# Designing a minibinder against an HTH LytTR-type domain from Chitinophaga

How do you cover hydrophobic side chains that sit among charged ones without paying too much to strip water from the charges? That was the problem at this site on an HTH LytTR-type domain-containing protein from Chitinophaga, where leucines, valines and an isoleucine lay beside acidic and basic residues. All structures and binding effects here were computed rather than measured, and may be mistaken.

Target sequence: MLKLASFYTSWEGQSTRIALEELMFVEIMEDSCVLHLEDSRVMSDNGAEKIMSYLPEDSFLRVRHKYMINLKYVTDINEDYVYVGTIRIALRSRVQRMN

Starting binder, 85 residues: MTEPEKLLLDQERALRSPIVLYVLHRLLGYLARHDPEARRAWRELRRAIRAHERRPGRATRERVERTLERAVDAVIEDRERRKRQ

A model of the two together, with the target as the first chain:
């Protein structure tokens, strides 16, 4: 089965075409998502489950149930962060120094 | 050298950290997706990681080390071949 090259999503009644090659990562909200592209951000009324159904599993990595990261854009990794393009995403919740 | 190749060559970081190893093996799977030999090497690594998670020990750790090196080598070789074309 061929992978989708793009998909459509909506925000407040407006439809936007999302090219998978340009999608760096998805930020998951309660009832919506923010799609982070190379040059823009697109809000989506679709929940995480719907958006994830468009994303190839071999190309996207889920982080802390809050992000889906396009592995194409990974530039560096350490114990605390994965670097995606020009930003970094926490791999786990930070635990502050205890008393 | 490109960013992904630089990261792939720092295998020591991955071997010290389960989180780094997990993300790196997922990245290797992505990079290997179009080359059957790289894909095979990547599957061997995935199996070795799973075996080590079930039974941590020197033998399973050494298997992860060997398969990681082989998977990285296969991916890099595929990318070098593509550059020459």

The starting binder made contact mainly through its first two helices. On helix 1, E3, L7 and R13 met the target's T75–I77 strand. On helix 2, I19, V20, Y22, V23, R26, L27 and Y30 covered a surface that included target L61, L71, I77 and L91. Every mutation below was in the binder, and each trial was compared with the best design so far.

## Trial 1: E3H and Y22D

E3H with Y22D was predicted to be strongly deleterious. Binder E3 had rested against target T75, and Y22 against L61, but the variant could not be placed reliably. A carboxylate is a poor substitute for a ring beside leucine, though E3H may have contributed too.

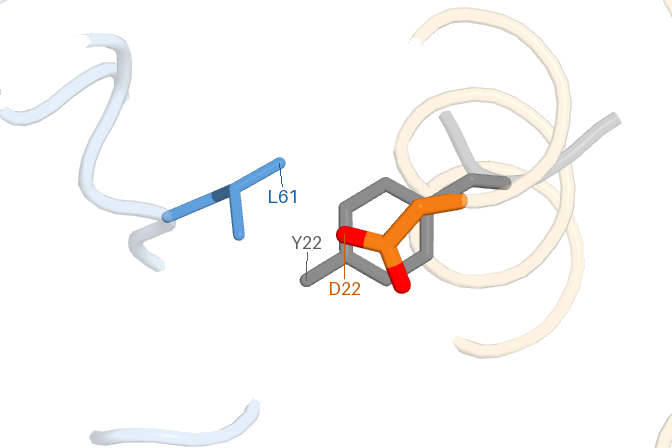
Y22D beside target L61, with the old side chain gray, the new one orange and target residues blue, as in all the close-ups. Throughout, dashed lines are the polar contacts of just the one model drawn; the text goes by what most predictions agree on, which may be fewer bonds.

## Trial 2: R16M and L27E

With R16M and L27E, predicted binding was greatly reduced, and no dependable binding geometry emerged. Binder R16 had made no lasting contact, whereas L27 had touched target L71. The likelier problem was therefore a charge at a hydrophobic contact.

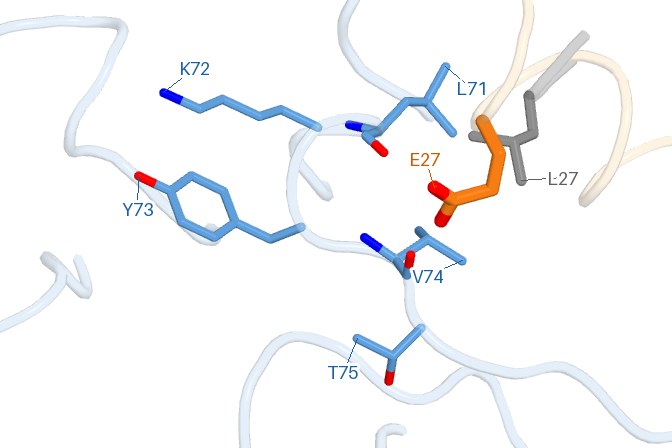
L27E near target L71, K72, V74 and T75, with the variant superimposed on the earlier design's pose.

## Trial 3: R16F and R26K

R16F and R26K were predicted to destabilize the complex severely. Binder R26 had lain against target L61 and hydrogen-bonded to the backbone of E57 and F60, while R16 had no regular partner. Lysine keeps the charge but has less reach. With the variant's placement uncertain, neither mutation could be singled out.

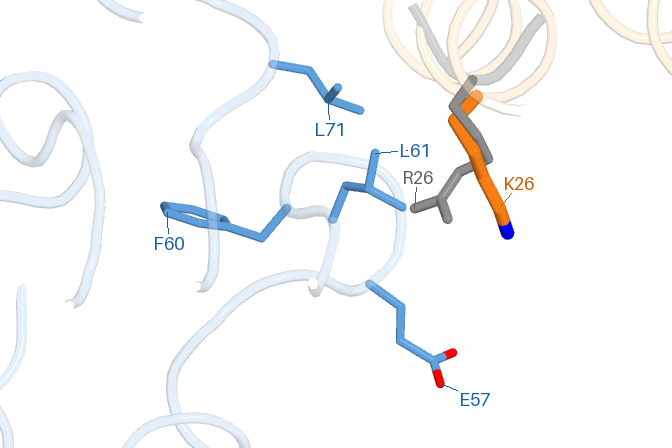
R26K with target E57, F60, L61 and L71.

## Trial 4: R13Y and R33F

The combination of R13Y and R33F was computed to be highly unfavorable, and its position on the target was unresolved. Binder R33 had not engaged the target consistently, but R13 had formed a salt bridge with target D76 and a hydrogen bond to the I77 backbone. Tyrosine cannot supply that charge pairing, a plausible reason for the loss.

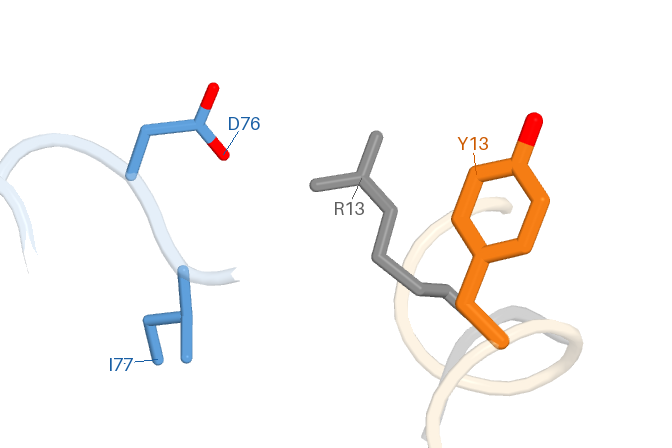
R13Y near target D76 and I77, with the variant overlaid on the earlier design's pose.

## Trial 5: L7M and R13M

L7M plus R13M was predicted to impair binding. Binder M7 lost leucine's contacts with target D76 and I77. M13 lay against N78 and E79 without arginine's salt bridge or hydrogen bond, and binder V20 lost touch with N78. Both mutations probably loosened the hold on this strand. The starting design remained the best so far.

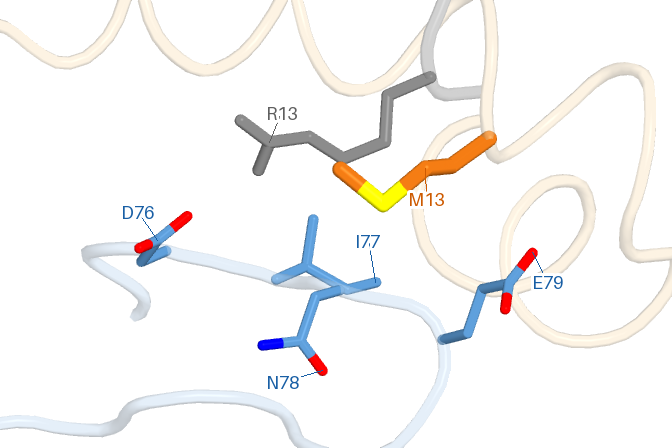
R13M with target D76, I77, N78 and E79.

## Trial 6: D10Y and I19M

D10Y with I19M was predicted to improve binding greatly. Binder D10 had made no stable contact, but Y10 covered target D76 and I77 and hydrogen-bonded to the T75 backbone, as binder K6 now did too. M19 retained isoleucine's contact with target L91, though R92 dropped out in this model.

Tyrosine plausibly helped by filling unused space and removing a negative charge near D76, although it was not tested apart from I19M. Both mutations were carried forward.

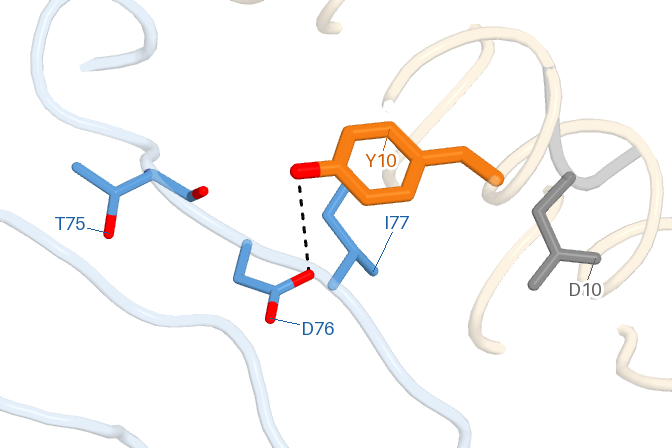
D10Y with target T75, D76 and I77, with the old binder superimposed on the new pose.

## Trial 7: L31K and D35N

L31K and D35N were predicted to be beneficial, and both were kept. Neither binder position, in helix 2 and the following loop, held a contact with the target before or after, so contacts did not explain the gain. A more positive binder may have suited the site's acidic residues.

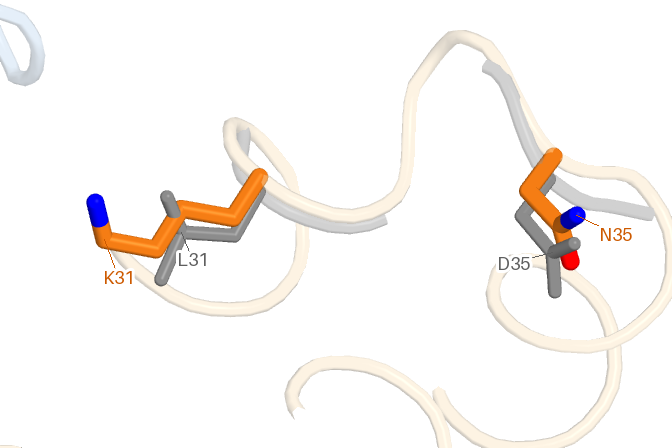
L31K and D35N, with no target residue near enough to draw.

## Trial 8: H25F and E69K

Adding H25F and E69K was predicted to stabilize the complex further, giving a new best design so far. Binder positions 25, in helix 2, and 69, in helix 4, had no persistent target contact in either design. Binder Y22 even lost a hydrogen bond to the backbone of target R62. Any benefit was presumably indirect, perhaps through helix packing or overall charge.

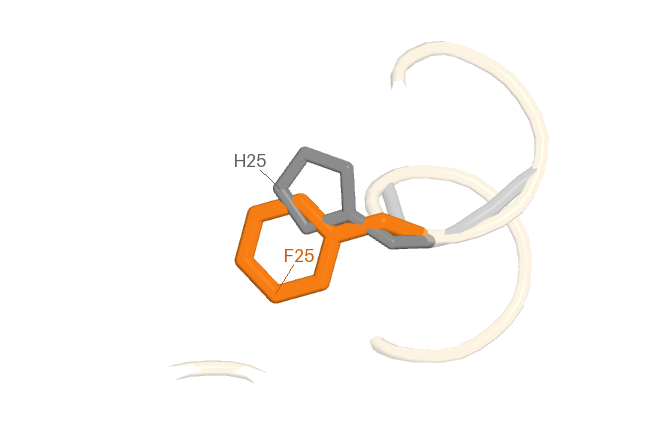
H25F, with no target residue close enough to show.

## Trial 9: R13K and Y30E

Predicted binding was sharply reduced by R13K and Y30E. Binder K13 only grazed target I77 and N78, lacking the D76 salt bridge and backbone hydrogen bond, so positive charge alone did not reproduce arginine's contacts. E30 still touched target L71 and K72 and hydrogen-bonded to S59, but it replaced a ring with a carboxylate near acidic D58. New contacts from binder R26 to L71 and R33 to S59 evidently did not compensate.

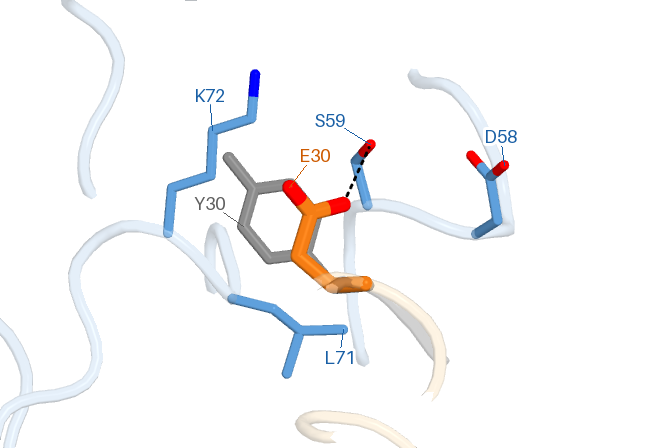
Y30E with target D58, S59, L71 and K72.

## Trial 10: Y10W and R26N

Y10W with R26N was predicted to be neutral and was not adopted. Binder W10 lay against target T75, D76 and I77, hydrogen-bonding to D76 instead of the T75 backbone. N26 kept the L61 contact but lost the bonds to E57 and F60. Binder Y22 regained its bond to target R62, while M19 lost contact with R92. Arginine's backbone bonds thus appeared dispensable, unless the other changes offset their loss.

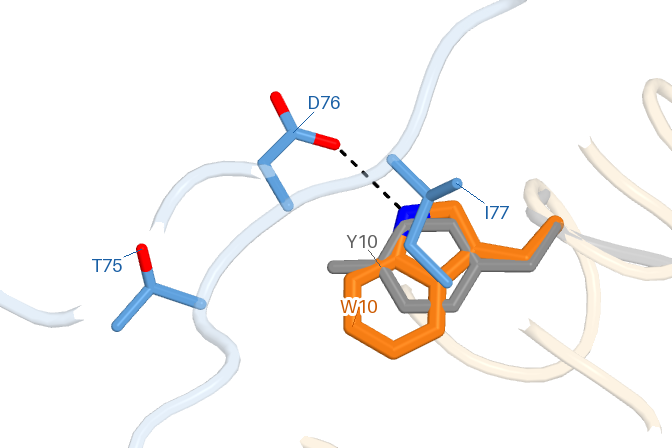
Y10W with target T75, D76 and I77.

## Trial 11: R26K and L27K

Together, R26K and L27K were computed to be very unfavorable. Binder K26 touched target L61 and L71 without arginine's hydrogen bonds. K27 kept the V74 contact that leucine had by then acquired and added hydrogen bonds to the L71 and V74 backbone. Those bonds may not have repaid the cost of burying a charge, though R26K could share the blame.

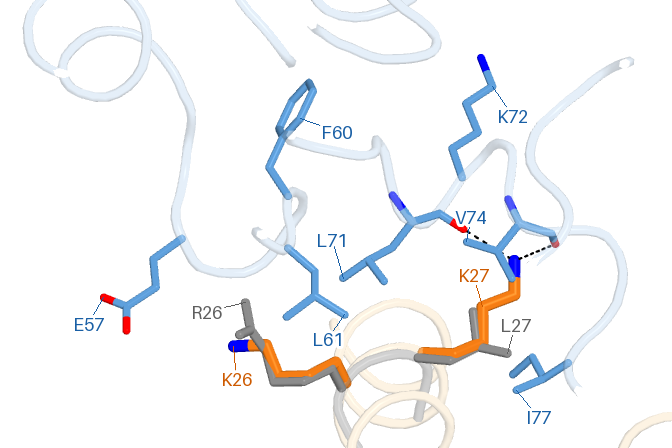
R26K and L27K with target E57, F60, L61, L71, K72, V74 and I77.

## Trial 12: K6R and L27E

K6R with L27E was predicted to impair binding severely, and no trustworthy arrangement of the complex was found. Binder K6 had hydrogen-bonded to the target T75 backbone, and L27 had leaned on V74. K6R was the more conservative mutation, so suspicion again fell on a charge at position 27.

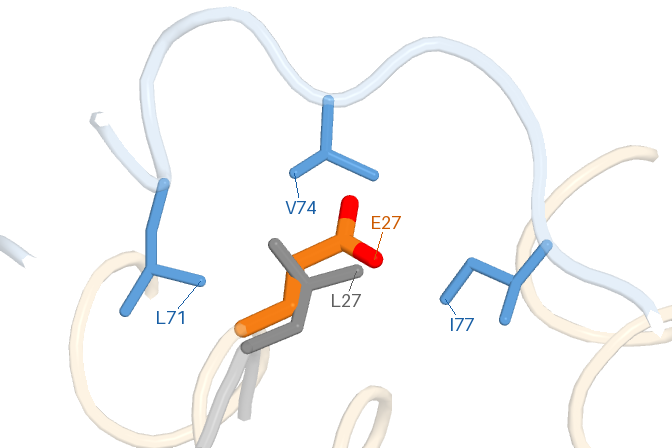
L27E with target L71, V74 and I77.

## Trial 13: R13M and R26D

R13M and R26D were predicted to destabilize the complex markedly. Binder M13 kept only the contact with target N78. D26 touched L61 and L71 but lost the backbone bonds, and its negative charge probably suited neither these leucines nor nearby E57. The losses spread: binder Y10 gave up its bond to T75, V20 its contact with N78, and Y22 its contact with L61.

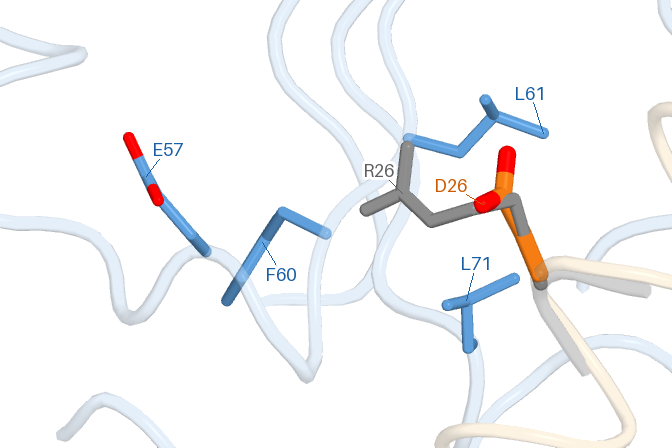
R26D with target E57, F60, L61 and L71.

## Trial 14: V20T and V23M

For V20T with V23M, predicted binding was reduced. Binder T20 traded valine's packing against target I77, N78 and E79 for a hydrogen bond to the E79 backbone. M23 added V82 to its contacts with L61, I77 and L91, while binder M19 lost R92. Added polarity at 20 or extra bulk at 23 may have disturbed a close fit.

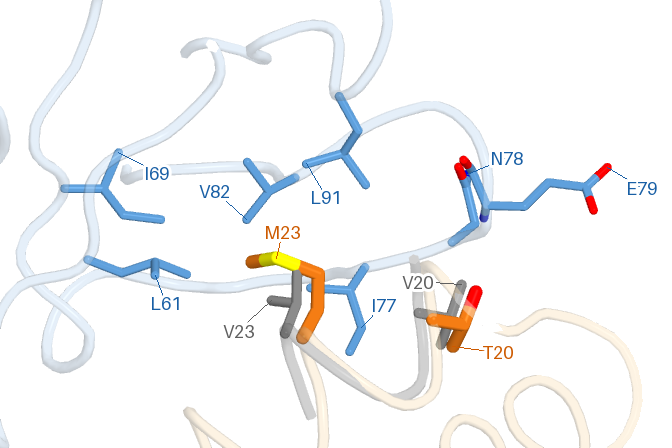
V20T and V23M with target L61, I77, N78, E79, V82 and L91.

## Trial 15: Y10I and Y30H

Y10I and Y30H left predicted binding essentially unchanged and were not retained. Binder I10 still covered target D76 and I77 without bonding to T75, and binder K6 switched from the T75 backbone to a salt bridge with D76. H30 lost target K72 but kept S59 and L71, hydrogen-bonding to S59 and the D58 backbone. Packing at 10 therefore seemed more important than tyrosine's hydroxyl.

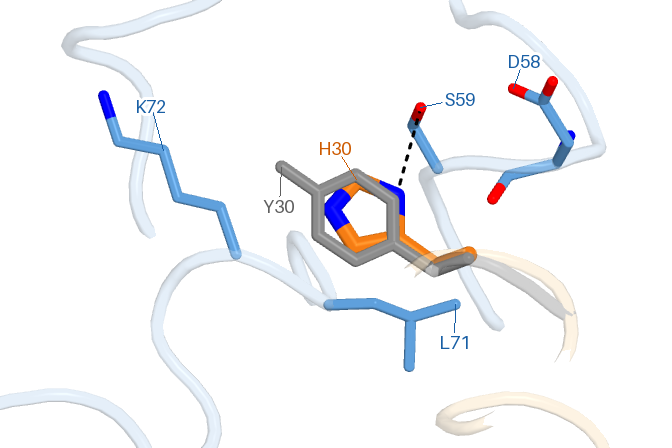
Y30H with target D58, S59, L71 and K72.

## Trial 16: Y10M and Y30D

The pair Y10M and Y30D was predicted to be highly deleterious. Binder M10 touched target D76 and I77, as isoleucine had, and both it and K6 lacked the T75 bond. D30 retained only L71. Binder R33 gained a salt bridge to target D58 and a bond to S59, and R26 reached L71, without rescuing the design. As in trial 9, an acid at position 30 was the likely liability.

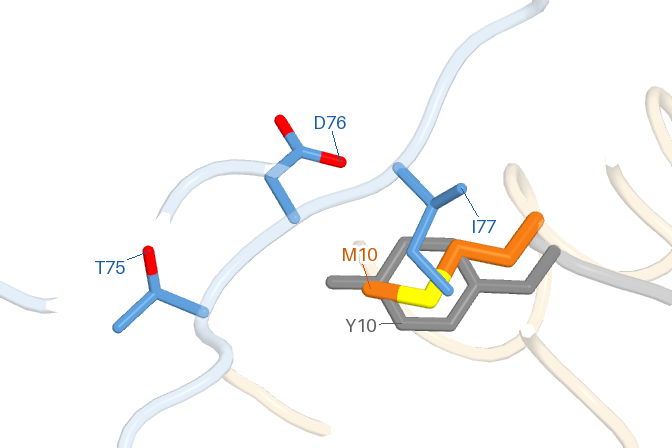
Y10M with target T75, D76 and I77.

## Trial 17: L24I and Y30W

L24I with Y30W was computed to be unfavorable. Binder I24 pressed against target I77, which leucine had only brushed, and W30 kept tyrosine's contacts with S59, L71 and K72. However, binder V20 lost I77 and N78. Either the branched isoleucine or the larger ring may have nudged helix 2 out of position.

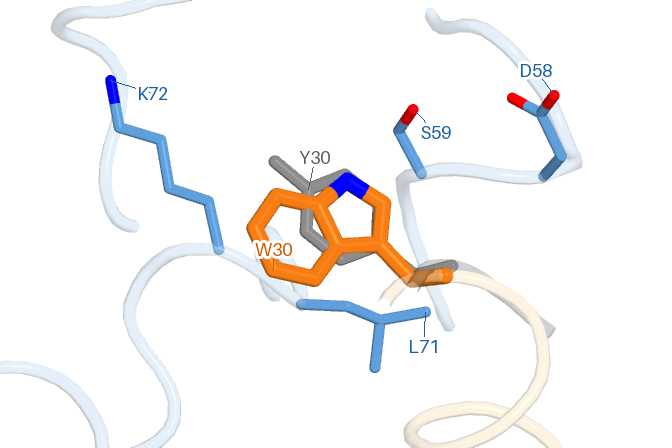
Y30W with target D58, S59, L71 and K72.

## The best design and what this target wants

The best design overall came from trial 8 and carried D10Y, I19M, H25F, L31K, D35N and E69K. Its predicted binding was greatly improved over the start, and its interface was modelled with confidence.

Final sequence: MTEPEKLLLYQERALRSPMVLYVLFRLLGYKARHNPEARRAWRELRRAIRAHERRPGRATRERVERTLKRAVDAVIEDRERRKRQ

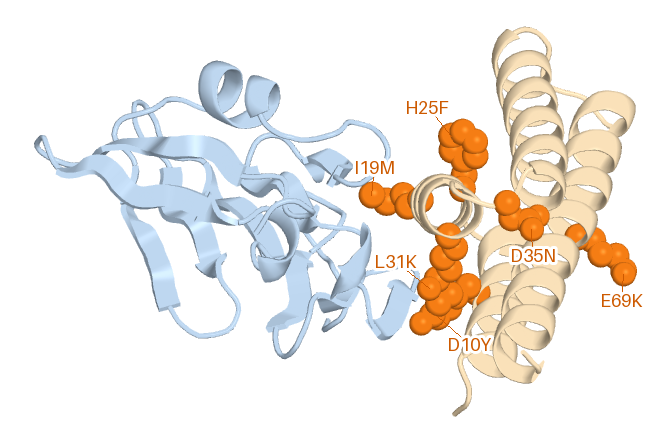
The final complex, with the target pale blue, the binder pale orange and side chains that differ from the start as orange spheres.

Because mutations came in pairs, the preferences at individual positions remain inferences. On binder helix 1, the predictions favored a sizeable uncharged side chain at 10, covering target D76 and I77, with K6 alongside. Tyrosine was retained there, and tryptophan and isoleucine appeared tolerable. They also favored arginine at 13 for the D76 salt bridge and I77 backbone bond, since every variant replacing it fared worse.

On helix 2, they favored a hydrophobic face: M19 against target L91 and R92, small valines at 20 and 23 around I77, Y22 against L61, and L27 against V74. At 26, arginine or possibly asparagine suited the area around L61, while variants with lysine or aspartate did badly. At 30, tyrosine or perhaps histidine suited S59 and L71.

The predictions argued against either charge at 27, acids at 22, 26 and 30, and giving up close hydrophobic packing for an extra hydrogen bond. Added positive charge looked most promising away from the contact surface.